Notebook: minibinder substitutions against the phosphatase OCA1

The target site posed a mixed chemical problem. On the putative tyrosine-protein phosphatase OCA1 from Pucciniales, a largely helical surface offered oily and aromatic residues (Val91, Leu95, Leu132, Phe136, Tyr139, Phe158, Phe162) interspersed with charged ones (Glu88, Lys126, Arg140, Lys165). A binder had to cover the first group without leaving the second poorly matched. The structures and the outcomes were both computed, not measured, so experiments could disagree with them.

Target sequence: MDQLNQQNRSGSKLVPPPNFGFVETDLYRSGEPSELSFRFIGSLKLRSLLWLAPRKPSDKFEEFLKVGGVVLHDLGIRHAASLDAVTEQSVTQALNLILNPSVYPLMIMCAGGSHRTGTVVGCLRKLQGWNLASIFEEYRRYAGAQHHIMNEQCEFNFLKHFLKKRKEKKV

Starting binder sequence: SDDEEEERNFIRSVILMIKLYANIDELKEDDDLLEEFFDIIEAFIDGDDLEDIVDRLENLLEKVERRRRR

Modelled complex:
């Protein structure tokens, strides 16, 4: 009992932020953390954080980043005239940062860590020469519960259609 | 320049394909829309003109969004 209580205390346990993942060496992705995840994020020794949500991070998270000396790169929508932070321009700005070694270790983050983050990572993967099936699979991995549904039906209707068409053209 | 415009259209195409994929459940409800999505992706892979690819993807996304409103 006492050891379980000690293991559950926040000071001794590292709790990843929502949707946490590795993109590459020293390149991470996630949704916005609560305070429970601040120690985990601190352990990554980030130099920079790329913020894609259309709002500012929470006050507590901004303070955590400032105290830790993490440079915040806020590329979210600053004006509400456009519906979507994920434009070609915003993705190009994000990719320019991601391709700059001096900002590493780097975390890519939006509110949930799935849609805006997944779009930027997907574009990075295409620049790296990934095929679309692999890009969509990585995107789906962080989209939550729909991953299981998409595996059963999307893979049949979408990825298998691609593979079938490519085999037929090869012949 | 032409190279800069092509890079922009390349990135636009990838963004739009991901947006359509995020709406795959709606695409699966209509065989014609799903087939159009596959056709556009094949054209992208084959290296067709990226401005045309972007236009087709935007039109398809609009059709999917209209279907959601119904």
């Amino acid at each position: 009992m006492d050891q379980l209580n000690q293991q559950n205390r926040s000071g001794s346990k590292l709790v990843p932020p929502p949707n946490f993942g590795f993109v590459e060496t020293d390149l991470y992705r996630s949704g916005e953390p609560s305070e429970l995840s601040f120690r985990f994020i601190g352990s990554l020794k980030l130099r920079s954080l790329l913020w894609l949500a259309p709002r500012k991070p929470s006050d507590k998270f901004e303070e955590f980043l400032k105290v830790g000396g993490v440079v915040l790169h806020d590329l979210g929508i600053r004006h509400a005239a456009s519906l979507d932070a994920v434009t070609e321009q915003s993705v190009t700005q994000a990719l320019n940062l991601i391709l700059n070694p001096s900002v590493y270790p780097l975390m890519i983050m939006c509110a949930g860590g799935s849609h805006r983050t997944g779009t930027v990572v997907g574009c990075l993967r295409k620049l790296q020469g990934w095929n679309l099936a692999s890009i969509f699979e990585e995107y789906r991995r962080y989209a939550g519960a729909q991953h299981h549904i998409m595996n059963e039906q999307c893979e049949f209707n979408f990825l298998k259609h691609f593979l079938k068409k490519r085999k037929e053209k090869k012949v | 320049s032409d190279d800069e415009e092509e890079e922009r259209n390349f990135i636009r195409s990838v963004i739009l394909m991901i947006k359509l994929y995020a709406n795959i459940d709606e695409l699966k409800e209509d065989d014609d829309l799903l087939e159009e999505f596959f056709d556009i992706i094949e054209a992208f892979i084959d290296g067709d003109d990226l401005e045309d690819i972007v236009d087709r993807l935007e039109n398809l996304l609009e059709k999917v969004e209209r279907r959601r409103r119904r």

The binder was a 70-residue minibinder that met the target with two helices, called helix 1 and helix 2 below. Each mutant was built on the running best and compared with it.

1. As a result of Ala22 to Glu, predicted affinity decreased greatly, and the starting design remained the running best. Ala22, on binder helix 1, had rested against the target's Tyr139. The model could not place Glu22 with confidence. A likely reason is that a larger, charged side chain suited this spot beside an aromatic ring less well than a small, apolar one.

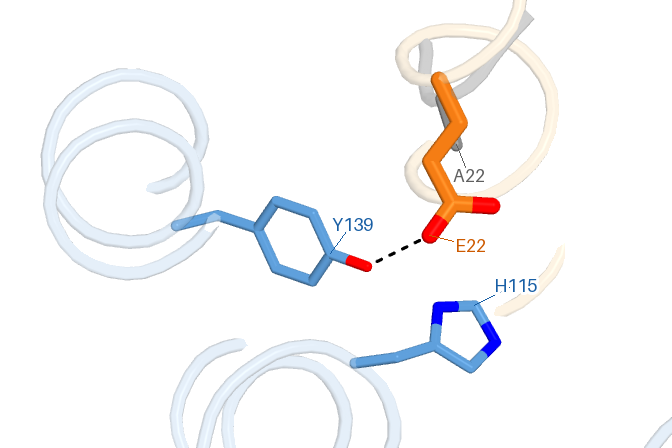
Close-up of Ala22 to Glu, with the old side chain in gray, the new one in orange and the target's His115 and Tyr139 in blue. Here and below, any dashes link polar atoms that lie close in one sampled model; only those that persist from model to model count as bonds in the text.

2. Consequence of Ile24 to Tyr, on helix 1: predicted binding was weakened, and Ile24 was kept. Ile24 had made only slight contact with the target's Phe158. Tyr24 touched both Cys154 and Phe158 of the target, still lightly, while the binder's Arg8 formed a salt bridge with the target's Glu88. Nothing in these contacts explains the loss.

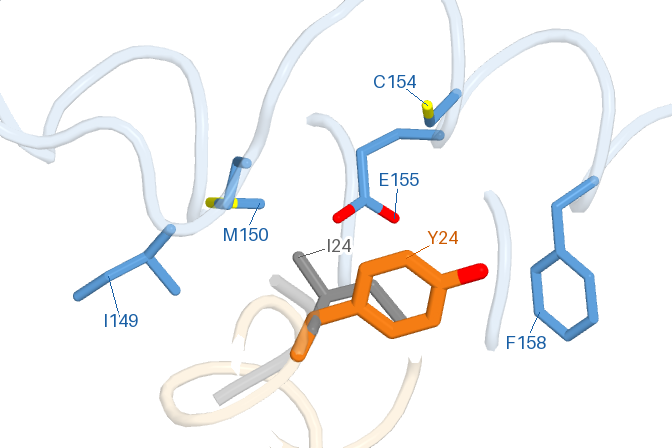
Close-up of Ile24 to Tyr, with the target's Ile149, Met150, Cys154, Glu155 and Phe158.

3. It was the Tyr21 to Phe mutant that was assessed next, and its predicted binding was stronger than that of the running best, so Phe21 was carried forward. Tyr21, on helix 1, had lain against the target's Phe136, Arg140 and Phe158. Phe21 kept both aromatic neighbors, though not the Arg140 contact. The two side chains differ only by a hydroxyl, so the gain may reflect the removal of a polar group from mostly aromatic surroundings.

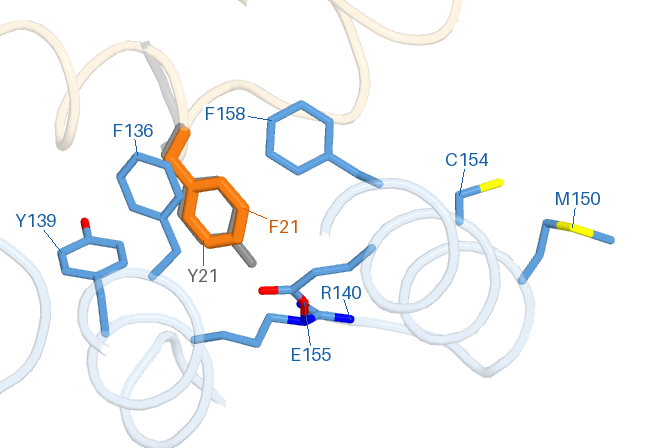
Close-up of Tyr21 to Phe, with the target's Phe136, Tyr139, Arg140, Met150, Cys154, Glu155 and Phe158.

4. Taken on its own, Ile41 to Gln, on helix 2, appeared in the predictions to disfavor binding strongly, and Ile41 stayed. The isoleucine had been in contact with the target's Phe136, whereas Gln41 had no reliably modelled position. Replacing an oily side chain with a polar one probably cost apolar contact here.

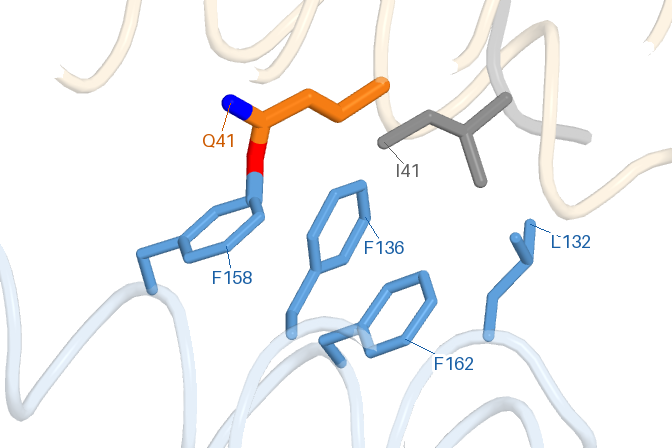
Close-up of Ile41 to Gln, with the target's Leu132, Phe136, Phe158 and Phe162.

5. Against the target, the Phe44 to Trp mutant was predicted to perform far worse than the running best, which kept Phe44. Both side chains, on helix 2, touched the target's Lys126 and Leu132. Elsewhere, the binder's Lys28 and Glu35 gained salt bridges with the target's Glu155 and Arg166, and Ile41 reached Leu163, while Lys19 lost its salt bridge with Asp84. These contacts do not account for so large a drop. Tryptophan's greater bulk may have been the problem.

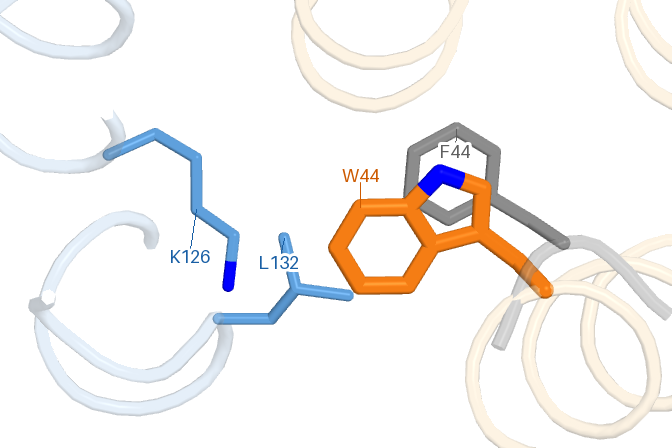
Close-up of Phe44 to Trp, with the target's Lys126 and Leu132.

6. As a result of Glu42 to Trp, on helix 2, predicted affinity decreased, and Glu42 was retained. The glutamate had no lasting contact with the target, while Trp42 lay against the target's Arg166. The new contact did not pay off. One possible reason is that a negative charge was lost opposite a target segment rich in lysine and arginine.

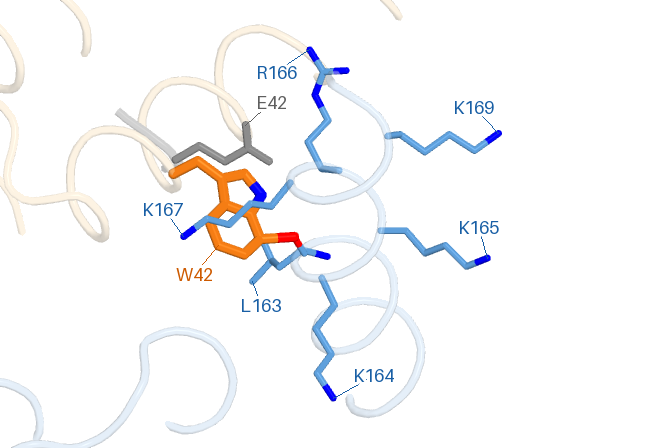
Close-up of Glu42 to Trp, with the target's Leu163, Lys164, Lys165, Arg166, Lys167 and Lys169.

7. Consequence of Ile15 to Ala together with Asp25 to Ser, both on helix 1: predicted binding was greatly weakened, and neither substitution was kept. Ile15 had covered the target's Glu88, Val91 and Thr119, and Ala15 was not confidently placed. Asp25 had no lasting target contact, and Ser25 was not confidently placed either. The loss of apolar bulk at position 15 is a plausible cause, but this double mutant could not separate the two changes.

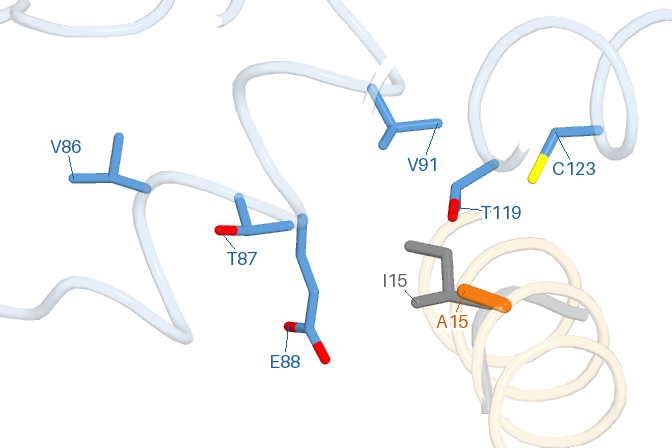
Close-up of Ile15 to Ala, with the target's Val86, Thr87, Glu88, Val91, Thr119 and Cys123.

8. It was the double mutant Phe38 to Tyr with Ile45 to Leu, both on helix 2, that was assessed next, and its predicted binding was far weaker than that of the running best, which stood unchanged. Phe38 had touched the target's Phe158 and Phe162, and Tyr38 kept only Phe158. Position 45 had no lasting target contact with either residue. The added hydroxyl at position 38 may have hurt, but the blame cannot be divided between the substitutions.

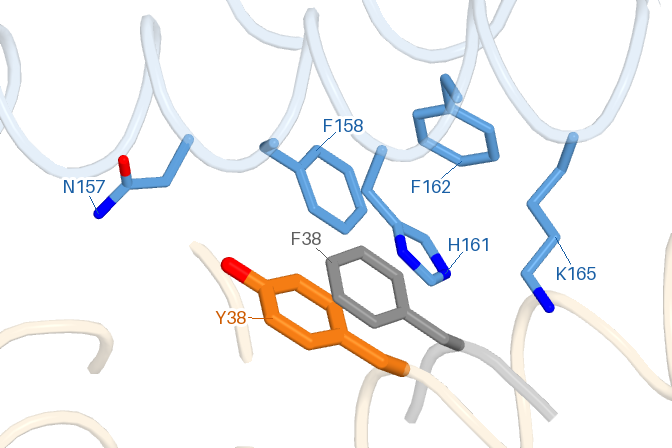
Close-up of Phe38 to Tyr, with the target's Asn157, Phe158, His161, Phe162 and Lys165.

9. Taken on its own, Ile15 to Thr appeared in the predictions to disfavor binding strongly, and Ile15 was kept. The isoleucine's contacts with the target's Glu88, Val91 and Thr119 shrank to Thr119 alone, and the binder's modelled placement moved. Threonine is smaller and more polar than isoleucine, which probably left the apolar part of this patch less well covered.

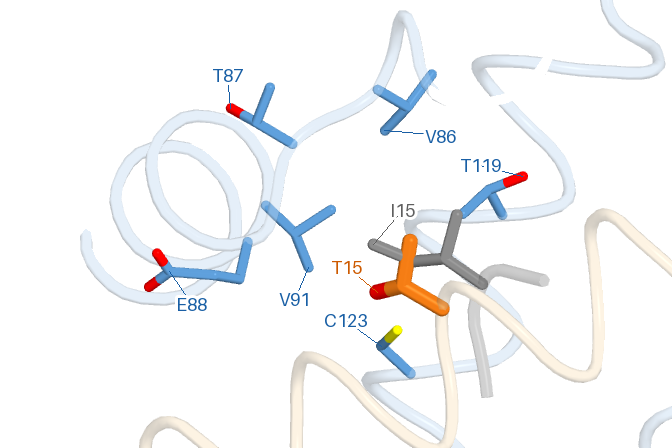
Close-up of Ile15 to Thr, with the target's Val86, Thr87, Glu88, Val91, Thr119 and Cys123.

10. Against the target, the Ile45 to Glu mutant was predicted to perform far better than the running best, and Glu45 was carried forward beside Phe21. Ile45, on helix 2, had made no lasting contact with the target. Glu45 formed a salt bridge with the target's Lys126 and also lay against Leu132. The opposite charges offer a likely reason for the gain.

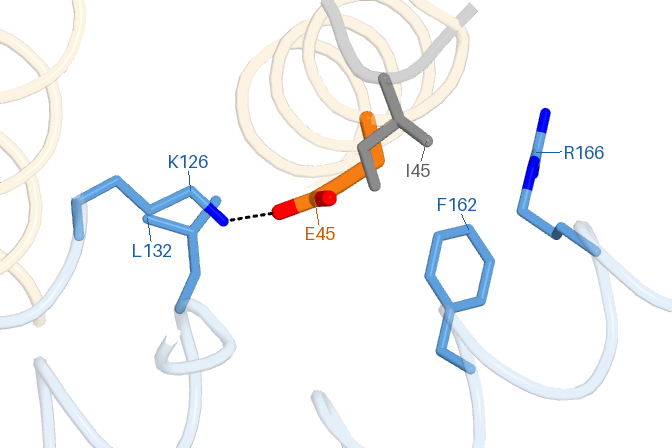
Close-up of Ile45 to Glu, with the target's Lys126, Leu132, Phe162 and Arg166.

11. As a result of Glu42 to Lys together with Phe44 to His, predicted affinity decreased, and neither was kept. In the running best, Glu42 now formed a salt bridge with the target's Arg166. Lys42 instead sat near the target's Lys169, also positive. His44 kept Phe44's contacts with the target's Lys126 and Leu132, and the binder's Arg12 gained a salt bridge with Glu88. Charge repulsion at position 42 may have contributed, but the substitutions were not tested apart.

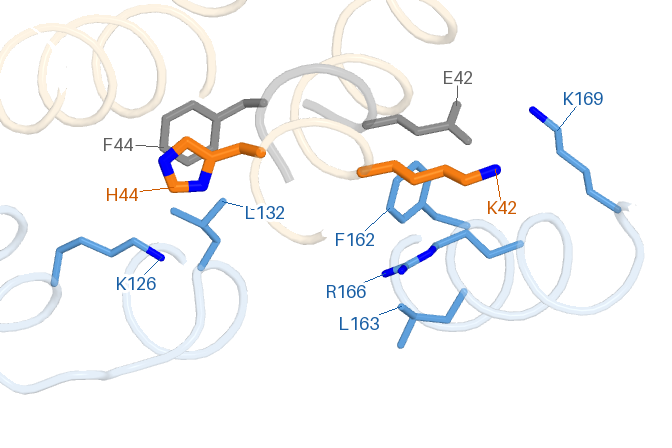
Close-up of Glu42 to Lys and Phe44 to His, with the target's Lys126, Leu132, Phe162, Leu163, Arg166 and Lys169.

12. Consequence of Ser13 to Ala, on helix 1: predicted binding was weakened, and Ser13 stayed. Neither side chain had a lasting contact with the target, so the interface offers no explanation.

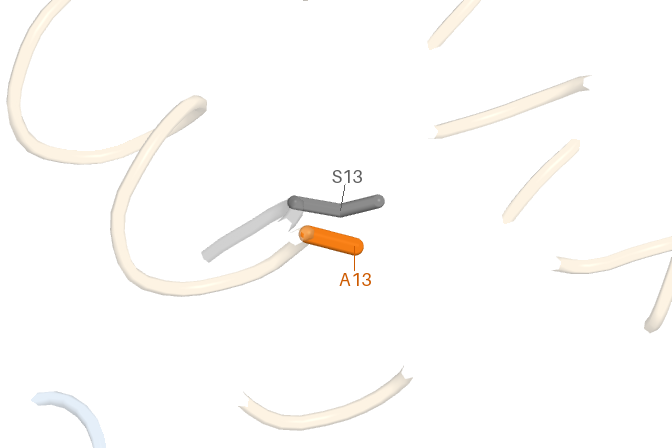
Close-up of Ser13 to Ala, where no target residue is near enough to be drawn.

13. It was the Glu45 to Gln mutant that was assessed next, and its predicted binding was weaker than that of the running best, which kept Glu45. Gln45 still touched the target's Leu132 but lost the salt bridge with Lys126. Glutamine is close to glutamate in size but uncharged, so the negative charge itself probably mattered.

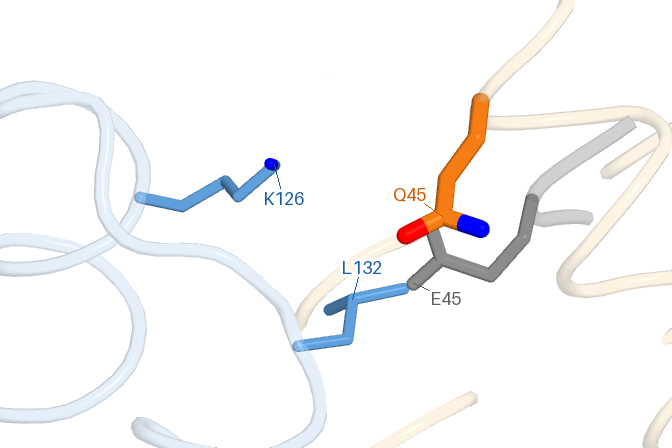
Close-up of Glu45 to Gln, with the target's Lys126 and Leu132.

14. Taken together, Phe10 to Leu and Lys28 to Asn, both on helix 1, appeared in the predictions to favor binding, and both were carried forward. Leu10 kept Phe10's contact with the target's Lys126 but not the one with Leu127. Lys28 had grazed Glu155, and Asn28 grazed Gln153, Cys154 and Asn157. The binder also settled differently: Arg12 paired with the target's Glu88, and Asp25 met Met150, while Phe37 lost Phe136 and Phe38 lost Phe162. With so much changing at once, neither substitution can be credited alone.

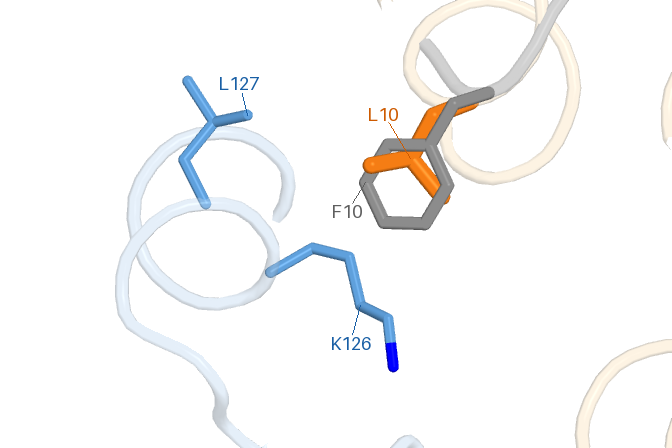
Close-up of Phe10 to Leu, with the target's Lys126 and Leu127.

15. Against the target, the Phe37 to Val mutant, altered on helix 2, was predicted to perform worse than the running best, and Phe37 was kept. Both side chains touched the target's Phe158, and the binder's Leu34 newly reached it. However, Ile41 lost Leu132 and Phe158, and Asp25 lost Met150. Valine's smaller, non-aromatic side chain may have filled this region less well.

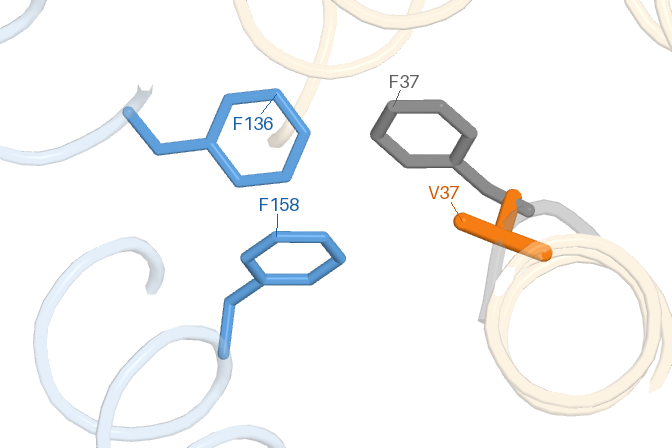
Close-up of Phe37 to Val, with the target's Phe136 and Phe158.

The overall best was therefore the mutant from trial 14, carrying Phe21, Glu45, Leu10 and Asn28. Its predicted binding was far stronger than that of the starting design.

Final binder sequence: SDDEEEERNLIRSVILMIKLFANIDELNEDDDLLEEFFDIIEAFEDGDDLEDIVDRLENLLEKVERRRRR

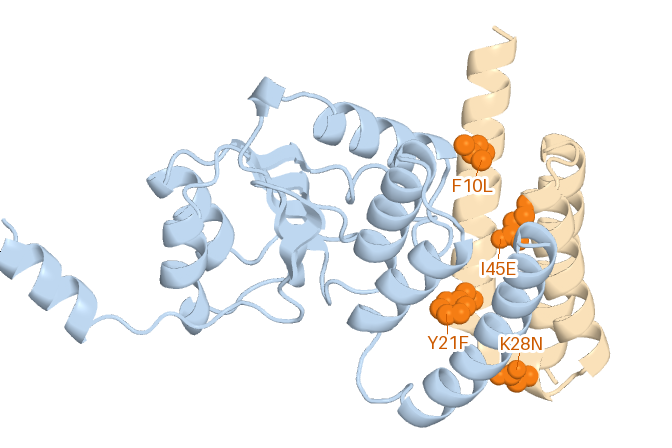
The whole final complex, with the target in pale blue, the binder in pale orange and the side chains that differ from the start as orange spheres.

What this target wants from a binder, as far as the predictions go, is an oily two-helix face with charge placed at its edge. On helix 1, they favored isoleucine at position 15, against the target's Glu88, Val91 and Thr119, over threonine; alanine also fared badly, though alongside a second change. They favored small, apolar alanine at 22, beside Tyr139, over glutamate, and phenylalanine at 21, near Phe136 and Phe158, over tyrosine. On helix 2, they favored isoleucine at 41 over glutamine, and phenylalanine at 37 over valine and at 44 over tryptophan.

Charge mattered most clearly at position 45, where glutamate outperformed both isoleucine and glutamine. Its partner was Lys126 when it was introduced and Lys165 in the final model, so a negative charge near these lysines seems more dependable than any single pairing. Glutamate at 42 also looked preferable to tryptophan, and lysine there is best avoided, though it was tried only alongside histidine at 44.

Some doubts remain. Tyrosine at 38 was tested only with leucine at 45, and leucine at 10 only with asparagine at 28. The preferences for isoleucine at 24 and serine at 13 have no explanation in the contacts. The predictions advise against polar or shrunken side chains at the oily center, and against assuming that a bulkier side chain or an added contact will help.